Side-chain substitutions in a minibinder against a YraN family protein

The target is a YraN family protein from Bdellovibrionales.

Target sequence: MPASKNTLHWSHSRGVQAELAVANYFTKKHFVILKSRFRTVYAEIDLIVESRDHEIWILEIKTLSSFDFLDVRVSWKQKERLKRAHLFVQSRTPKRVRLALAFVDRAGEVLVIEDF

Starting minibinder sequence: MRITFESKDEEGVFVRIEFPPGPDGREGKATYYQPFRKANESPEELLERVEKIAEAAEKILRELRE

Structure prediction before any mutation:
Amino acid sequence: MPASKNTLHWSHSRGVQAELAVANYFTKKHFVILKSRFRTVYAEIDLIVESRDHEIWILEIKTLSSFDFLDVRVSWKQKERLKRAHLFVQSRTPKRVRLALAFVDRAGEVLVIEDF
Amino acid sequence: MRITFESKDEEGVFVRIEFPPGPDGREGKATYYQPFRKANESPEELLERVEKIAEAAEKILRELRE
């Protein structure tokens, strides 16, 4: 069997593809992409976008195999880190800042969950 | 559960899914881009596919609130 590229390349490539899928999703909604992989003292934020109404959205991107088989979870600790990062970003702008999760399946389809 | 078709382009439609409040009184909201599978796909065909995604979103929300 020909050896595939190493597994690390596939995992990295899937993460980049998920970021691109989510960025495209928000571009279709007429959001502006502001930053990706933005570090704060509390967490690294996967994507920051701005709506036409000038609201800032910070996004955590999660990949899963299929929406029929949910093989991903968000731990209480990760939710707490995201909550603190949300408050940090909110403190740095007068604009309303929203926190959301973007789930991306293997086909690149995007589901965005708010108000969790 | 309420499903709203927010906007569409030539390639698909954005769908908003709103869930009734859970035990803690919090409502849930999800948004999904549904591509058309065929030109001039009917609203009924779109709704069937969106309902499948809505079920997945509901499961995700339940897990987030555990």
């Amino acid at each position: 069997m020909p050896a595939s590229k190493n597994t690390l390349h596939w995992s990295h490539s899937r993460g980049v593809q998920a970021e691109l899928a989510v960025a495209n999703y928000f571009t279709k909604k007429h959001f502006v992409i502001l930053k990706s992989r933005f570090r704060t003292v509390y967490a690294e934020i996967d994507l920051i976008v701005e709506s036409r109404d000038h609201e800032i959205w910070i996004l955590e991107i999660k990949t899963l195999s299929s929406f029929d088989f949910l093989d991903v979870r968000v731990s209480w600790k990760q939710k707490e880190r995201l909550k603190r990062a949300h408050l940090f970003v909110q403190s740095r702008t007068p604009k309303r800042v929203r926190l959301a999760l973007a789930f991306v399946d293997r086909a690149g389809e995007v589901l965005v969950i708010e108000d969790f | 559960m309420r499903i709203t078709f927010e906007s569409k382009d030539e390639e698909g439609v954005f769908v908003r899914i709103e869930f009734p409040p859970g035990p803690d009184g919090r409502e849930g909201k999800a948004t999904y881009y549904q591509p058309f599978r065929k030109a001039n796909e009917s609203p009924e065909e779109l709704l069937e596919r969106v309902e499948k995604i809505a079920e997945a979103a509901e499961k995700i929300l339940r897990e987030l609130r555990e």

All structures and effects described here are computed rather than measured, with each outcome drawn from a comparison of predicted interfaces.

Engineered into the starting design, which is the first baseline, I60H+R65W is predicted to loosen binding. In the binder's helix, I60 rests against target L70 and F103. Histidine keeps these neighbours and reaches I113, but brings a polar ring to a hydrophobic patch. W65 lies against target F116, giving up the arginine's hydrogen bond to the D115 backbone. Either change could account for the decline.

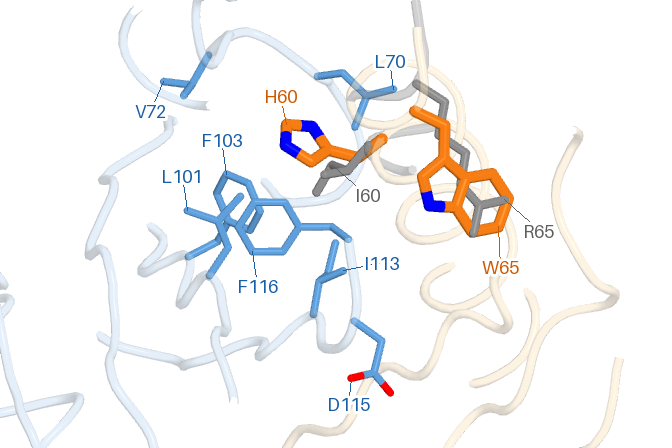
I60H+R65W near target L70, F103, I113, D115 and F116, with old side chains in gray, new ones in orange and target residues in blue. In every panel, a dashed line is a polar contact in that particular model; only those that persist from model to model count as bonds in the text.

In silico, the affinity of K29D+K52Y falls far below the baseline, and the complex can no longer be modelled reliably. Binder K29, in the third strand, lies along target E114 and pairs with its backbone. Aspartate would place a negative charge near both E114 and D115, a likelier cause than the change at helix residue K52, which only grazes target D68.

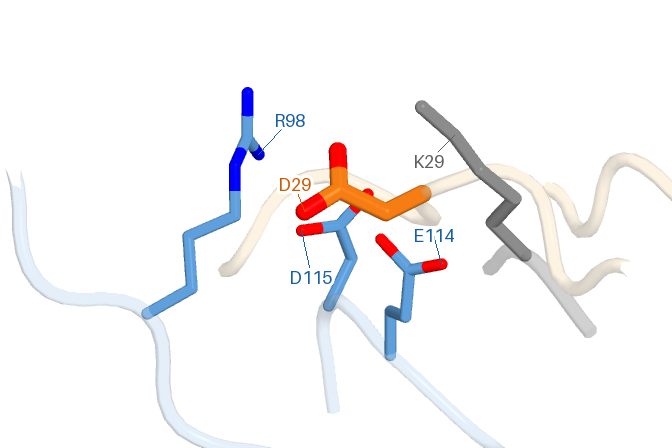
K29D, laid onto the earlier design's pose, with target R98, E114 and D115.

On this prediction, T31D+E63S would make binding about the same. In the third strand, D31 retains the backbone pairing with target V112, although it loses a hydrogen bond to Y25 and sits near the like charge of E114. In the helix, S63 gives up only a marginal contact with target V72. The preserved pairing may explain this tolerance, but the candidate is not carried forward.

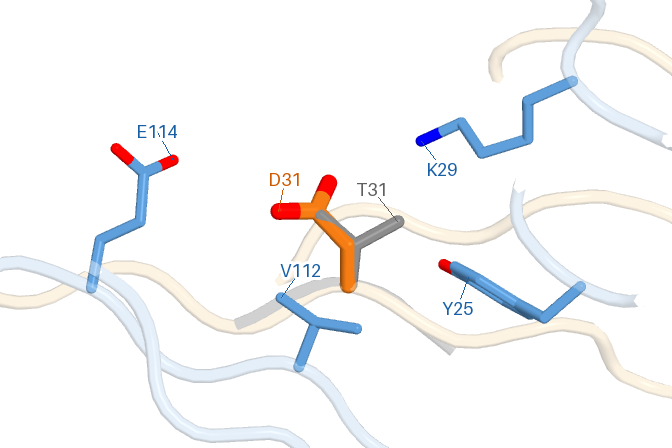
T31D with target Y25, K29, V112 and E114.

Introduced into the baseline, F14L+Y32E is expected to loosen binding greatly, and it yields no dependable model of the complex. F14, in the binder's second strand, rests on Y25, K28 and K29 of a target helix. Binder Y32 lies across target E109, V110 and L111 and hydrogen bonds to E109. The pair removes both aromatic rings and would set one glutamate against another, so there are several plausible causes.

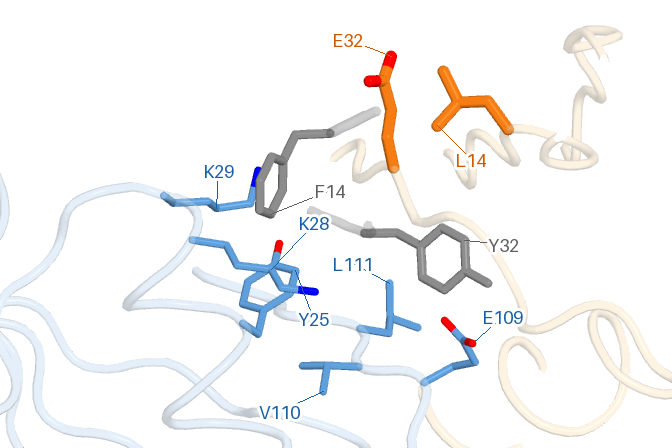
F14L+Y32E with target Y25, K28, K29, E109, V110 and L111.

The computed affinity of F14L+L61P also declines steeply. L14 makes no consistent contact with the target, and the salt bridges from binder E6, D9 and E11 to target K28 and K29 disappear. This suggests that the phenylalanine helps hold that side of the interface together. However, P61 keeps target F116 while losing I113, and proline tends to disrupt a helix, so F14L cannot be blamed alone.

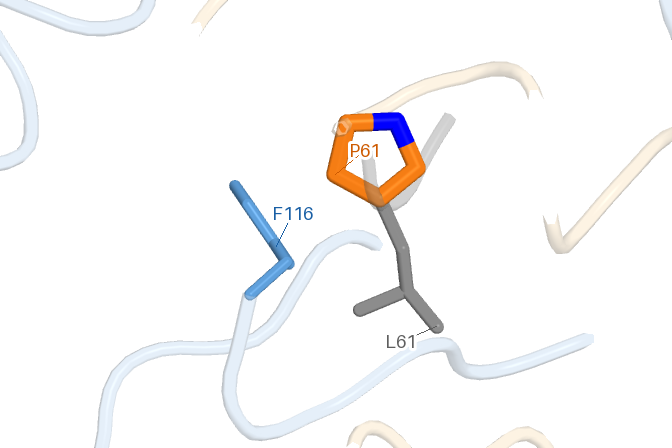
L61P with target F116, the old binder laid onto the new pose.

A57Q+K59L would, by prediction, make binding much weaker. Helix residue A57 faces target L111, and glutamine keeps that contact with a longer, polar side chain. L59 loses the lysine's contact with target L70, while binder I53 and A56 both come away from target F67. One reading is that glutamine crowds a close fit and displaces the helix.

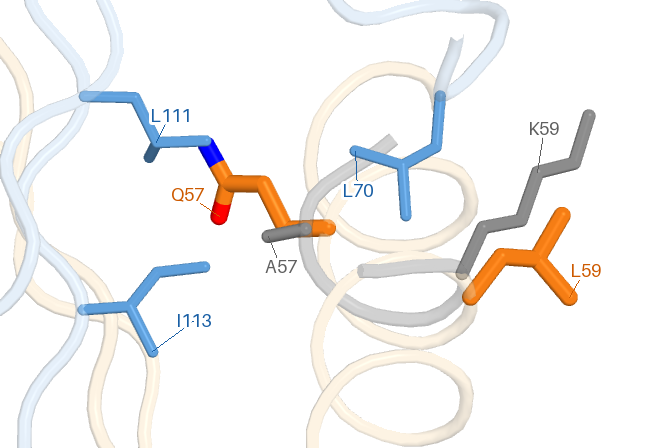
A57Q+K59L with target L70, L111 and I113.

Built into the baseline, E6L+A57I loosens predicted binding considerably. In the first strand, L6 cannot form the glutamate's salt bridge with target K29, and the bridges from binder D9 and E11 to target K28 go too. I57 touches both L111 and I113 of the target, and binder E63 gains hydrogen bonds to V74 and K79. These additions do not compensate, perhaps because even hydrophobic bulk at position 57 shifts the binder.

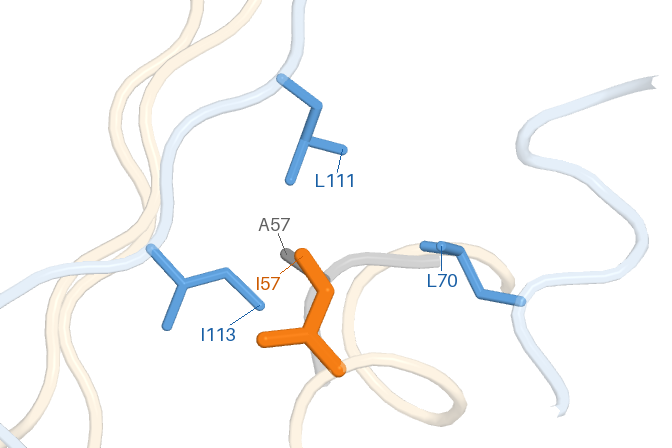
A57I with target L70, L111 and I113.

In the model, the affinity of T31L+A56K drops below the baseline. L31 contacts target I113 but loses the threonine's hydrogen bonds to Y25 and V112. Binder Y32 takes over the pairing with V112, and binder K29 loses its pairing with E114, which suggests that the strand has slipped out of register. In the helix, K56 exchanges the alanine's contact with target F67 for D68 and L70, including a hydrogen bond to the D68 backbone.

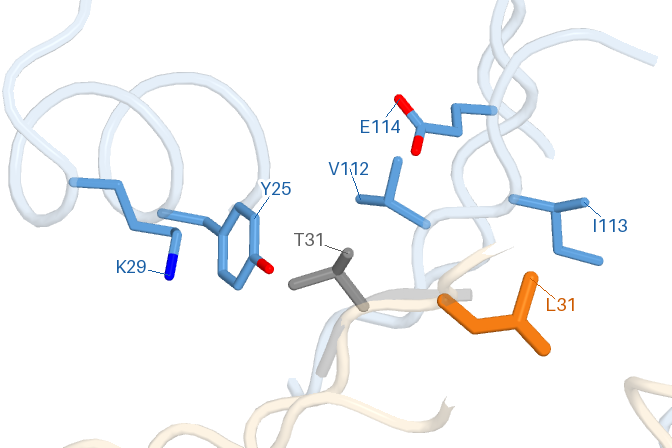
T31L with target Y25, K29, V112, I113 and E114.

On this prediction, D9E+A57D would make binding far weaker, with no trustworthy placement of the binder. D9, in the first strand, forms a salt bridge with target K28, and glutamate preserves the necessary charge. A57D seems the more damaging substitution, since it would press a carboxylate against target L111, where shedding water is costly.

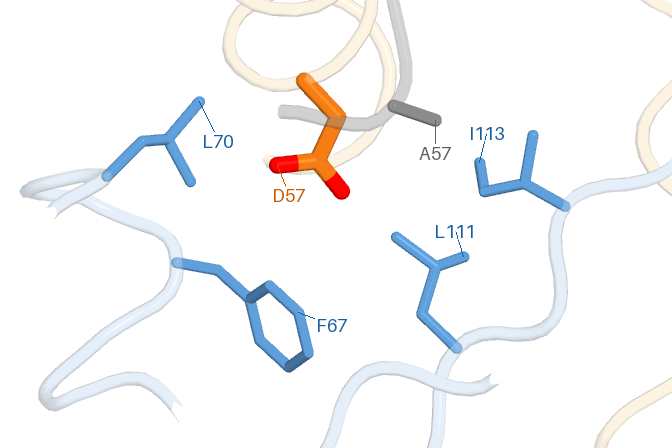
A57D, laid onto the earlier design's pose, with target F67, L70, L111 and I113.

Engineered into the baseline, G28A+I53V is predicted to tighten binding. The smaller V53 keeps the helix in contact with target F67 and L111. Loop residue A28 brushes target F116 as well as E114 and D115, while binder R26 and R65 lose their hydrogen bonds to the target's end. The contacts do not explain the gain, although alanine may stiffen the loop and valine may fit more easily. This candidate becomes the baseline.

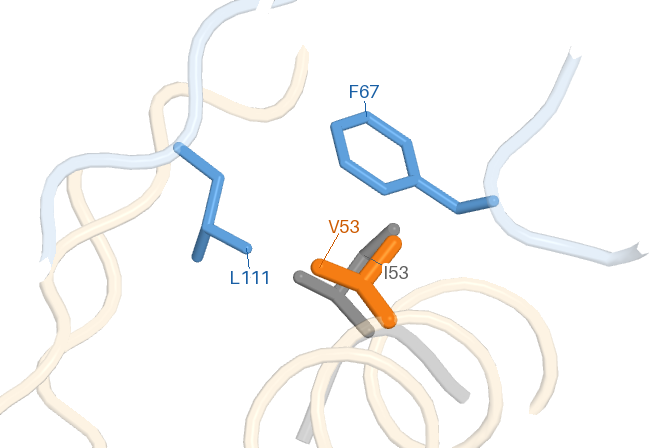
I53V with target F67 and L111.

In silico, the affinity of R26K+L64F declines relative to the new baseline. Loop position 26 only skims target D115 and F116 with either side chain. L64, near the end of the helix, sits among target V74, L101 and F116 and hydrogen bonds through its backbone to K79. Phenylalanine keeps the hydrophobic partners but meets K79 without that bond, so the ring may be too large for this site.

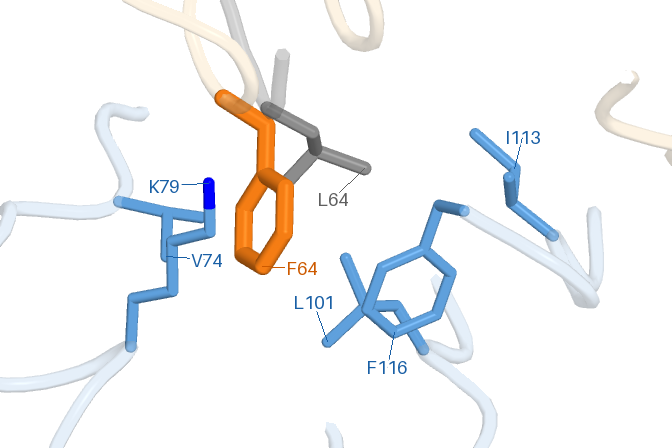
L64F with target V74, K79, L101, I113 and F116.

F14Y+A28S is likewise expected to make binding weaker. Y14 keeps target K29 but loses Y25 and K28, and the salt bridge from binder E6 is lost. S28 gains a hydrogen bond to the target's D115 backbone, and binder R26 regains one to F116. Since both leucine and tyrosine lose contacts at position 14, the site appears to suit an unsubstituted aromatic ring.

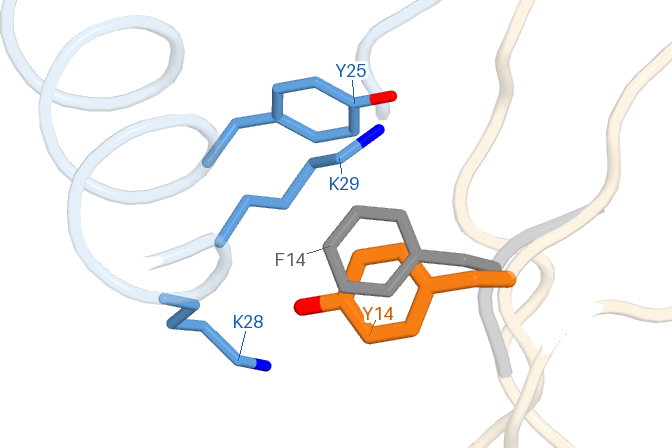
F14Y with target Y25, K28 and K29.

Placed in the baseline, A57N+E63L sharply loosens modelled binding. N57 still meets target L111, now with a polar amide. L63 trades a backbone hydrogen bond to target K79 for contacts with F69 and V72, which binder I60 also reaches. Glutamine, isoleucine, aspartate and asparagine at position 57 have now all accompanied large losses. Each came with a second substitution, but their differing chemistry points to size as the shared problem.

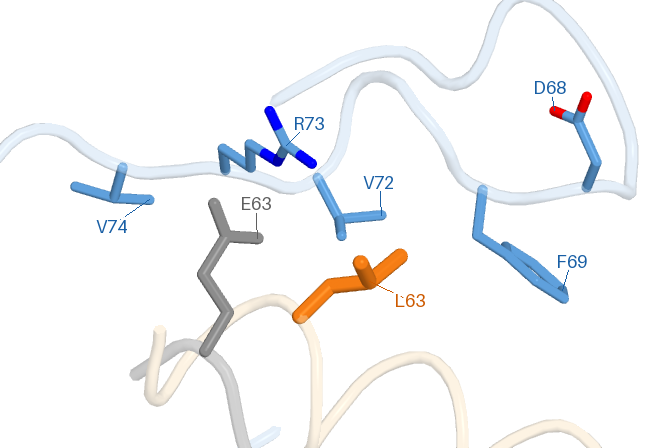
E63L with target D68, F69, V72, R73 and V74.

The computed affinity of V53A+E63A falls short of the baseline. A53 scarcely reaches target F67 and L111, both of which valine contacts well, and binder K59 loses L70. A63 keeps the backbone bond to target K79 and adds a contact with V72. Because serine was tolerated at position 63 in an earlier pair, the likelier explanation is that alanine underfills position 53.

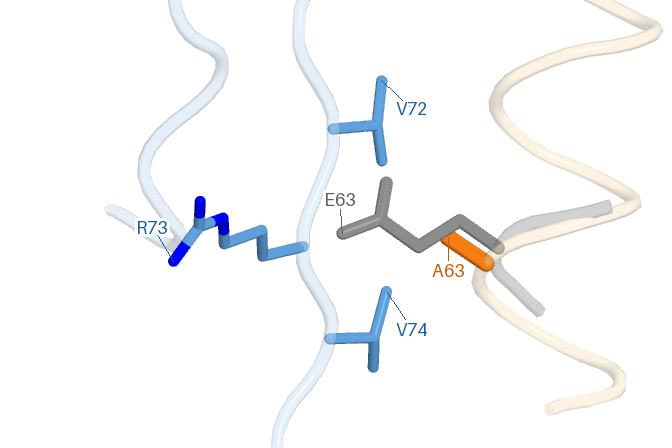
E63A with target V72, R73 and V74.

On this prediction, Y32L+Q34K would make binding stronger. In the third strand, L32 gives up the tyrosine's hydrogen bond to target E109 and only lightly touches E109, V110 and L111. K34 lies against E109, which glutamine hardly reached. Binder P35 now meets target G108, and binder R49 forms salt bridges with D68 and D105, although R37 loses its bridge to E109. Positive charge plausibly suits this acidic region, but neither substitution is tested alone. Both are carried into the baseline.

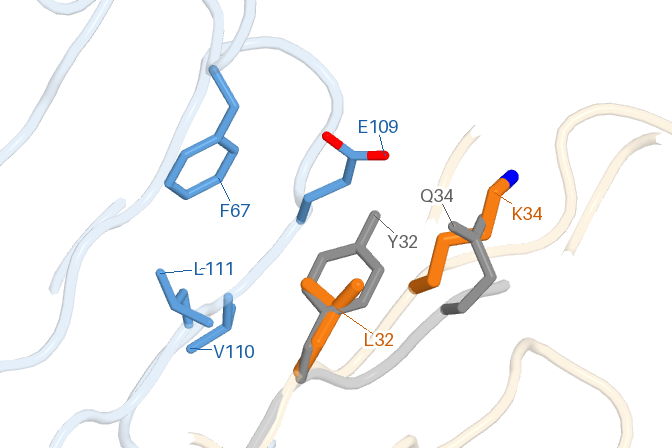
Y32L+Q34K with target F67, E109, V110 and L111.

Engineered into this baseline, R26M+L32E is predicted to loosen binding severely, leaving the bound arrangement uncertain. Binder R26 has only slight contact with target D115 and F116, though methionine removes a positive charge from that acidic neighbourhood. E32 would sit near the acidic E109 and hydrophobic L111 of the target. Both candidates containing E32 lack a reliable complex, which suggests that this position accepts tyrosine or leucine but not an acid.

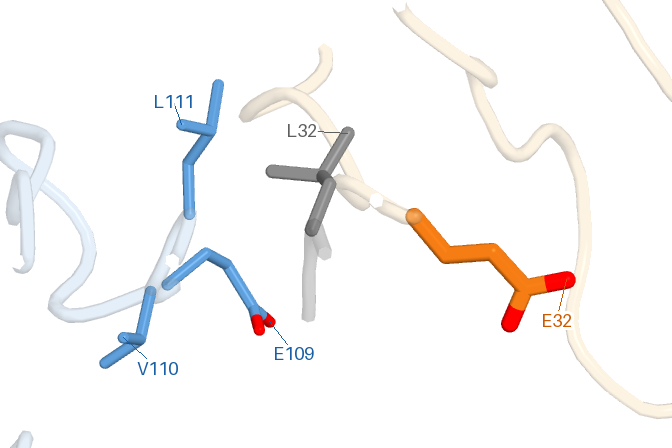
L32E with target E109, V110 and L111.

The best design overall therefore carries G28A+Y32L+Q34K+I53V. Its interface is modelled with confidence, and its predicted binding is far better than that of the starting design.

Final sequence: MRITFESKDEEGVFVRIEFPPGPDGREAKATLYKPFRKANESPEELLERVEKVAEAAEKILRELRE

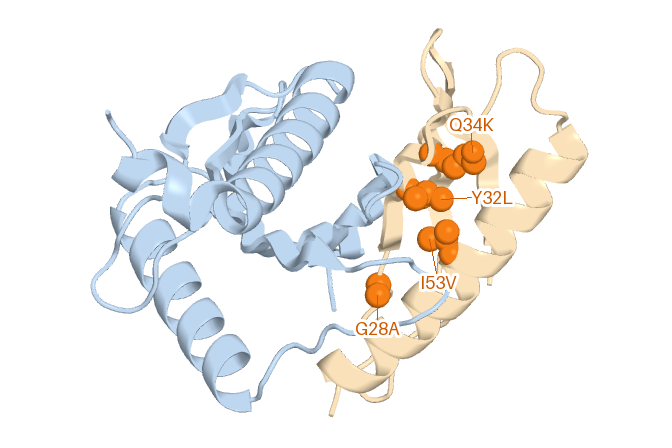
The final complex, with the target in pale blue, the binder in pale orange and the side chains that differ from the start as orange spheres.

The predictions favor a binder whose third strand pairs in register with the target, through binder K29, T31 and Y33 against E114, V112 and V110. Beside it, the helix should cover the hydrophobic surface formed by target F67, L70, V74, L101, F103, L111, I113 and F116 with closely sized side chains: valine at 53, alanine at 56 and 57, isoleucine at 60 and leucine at 61 and 64. Against the target helix bearing Y25, K28 and K29, they favor phenylalanine at binder position 14, supported by Y33 and the acidic E6, D9 and E11. The target's acidic residues appear to call for positive partners, with binder K29 near E114 and D115, K34 near E109, and R49 near D68, D105 and E109.

Because every substitution was tested in a pair, the warnings for individual positions remain inferences. The predictions argue against anything larger than alanine at binder position 57, acids at 29 or 32, leucine at 31, histidine at 60, proline at 61 and phenylalanine at 64. They also disfavor replacing F14, or shrinking V53 to alanine.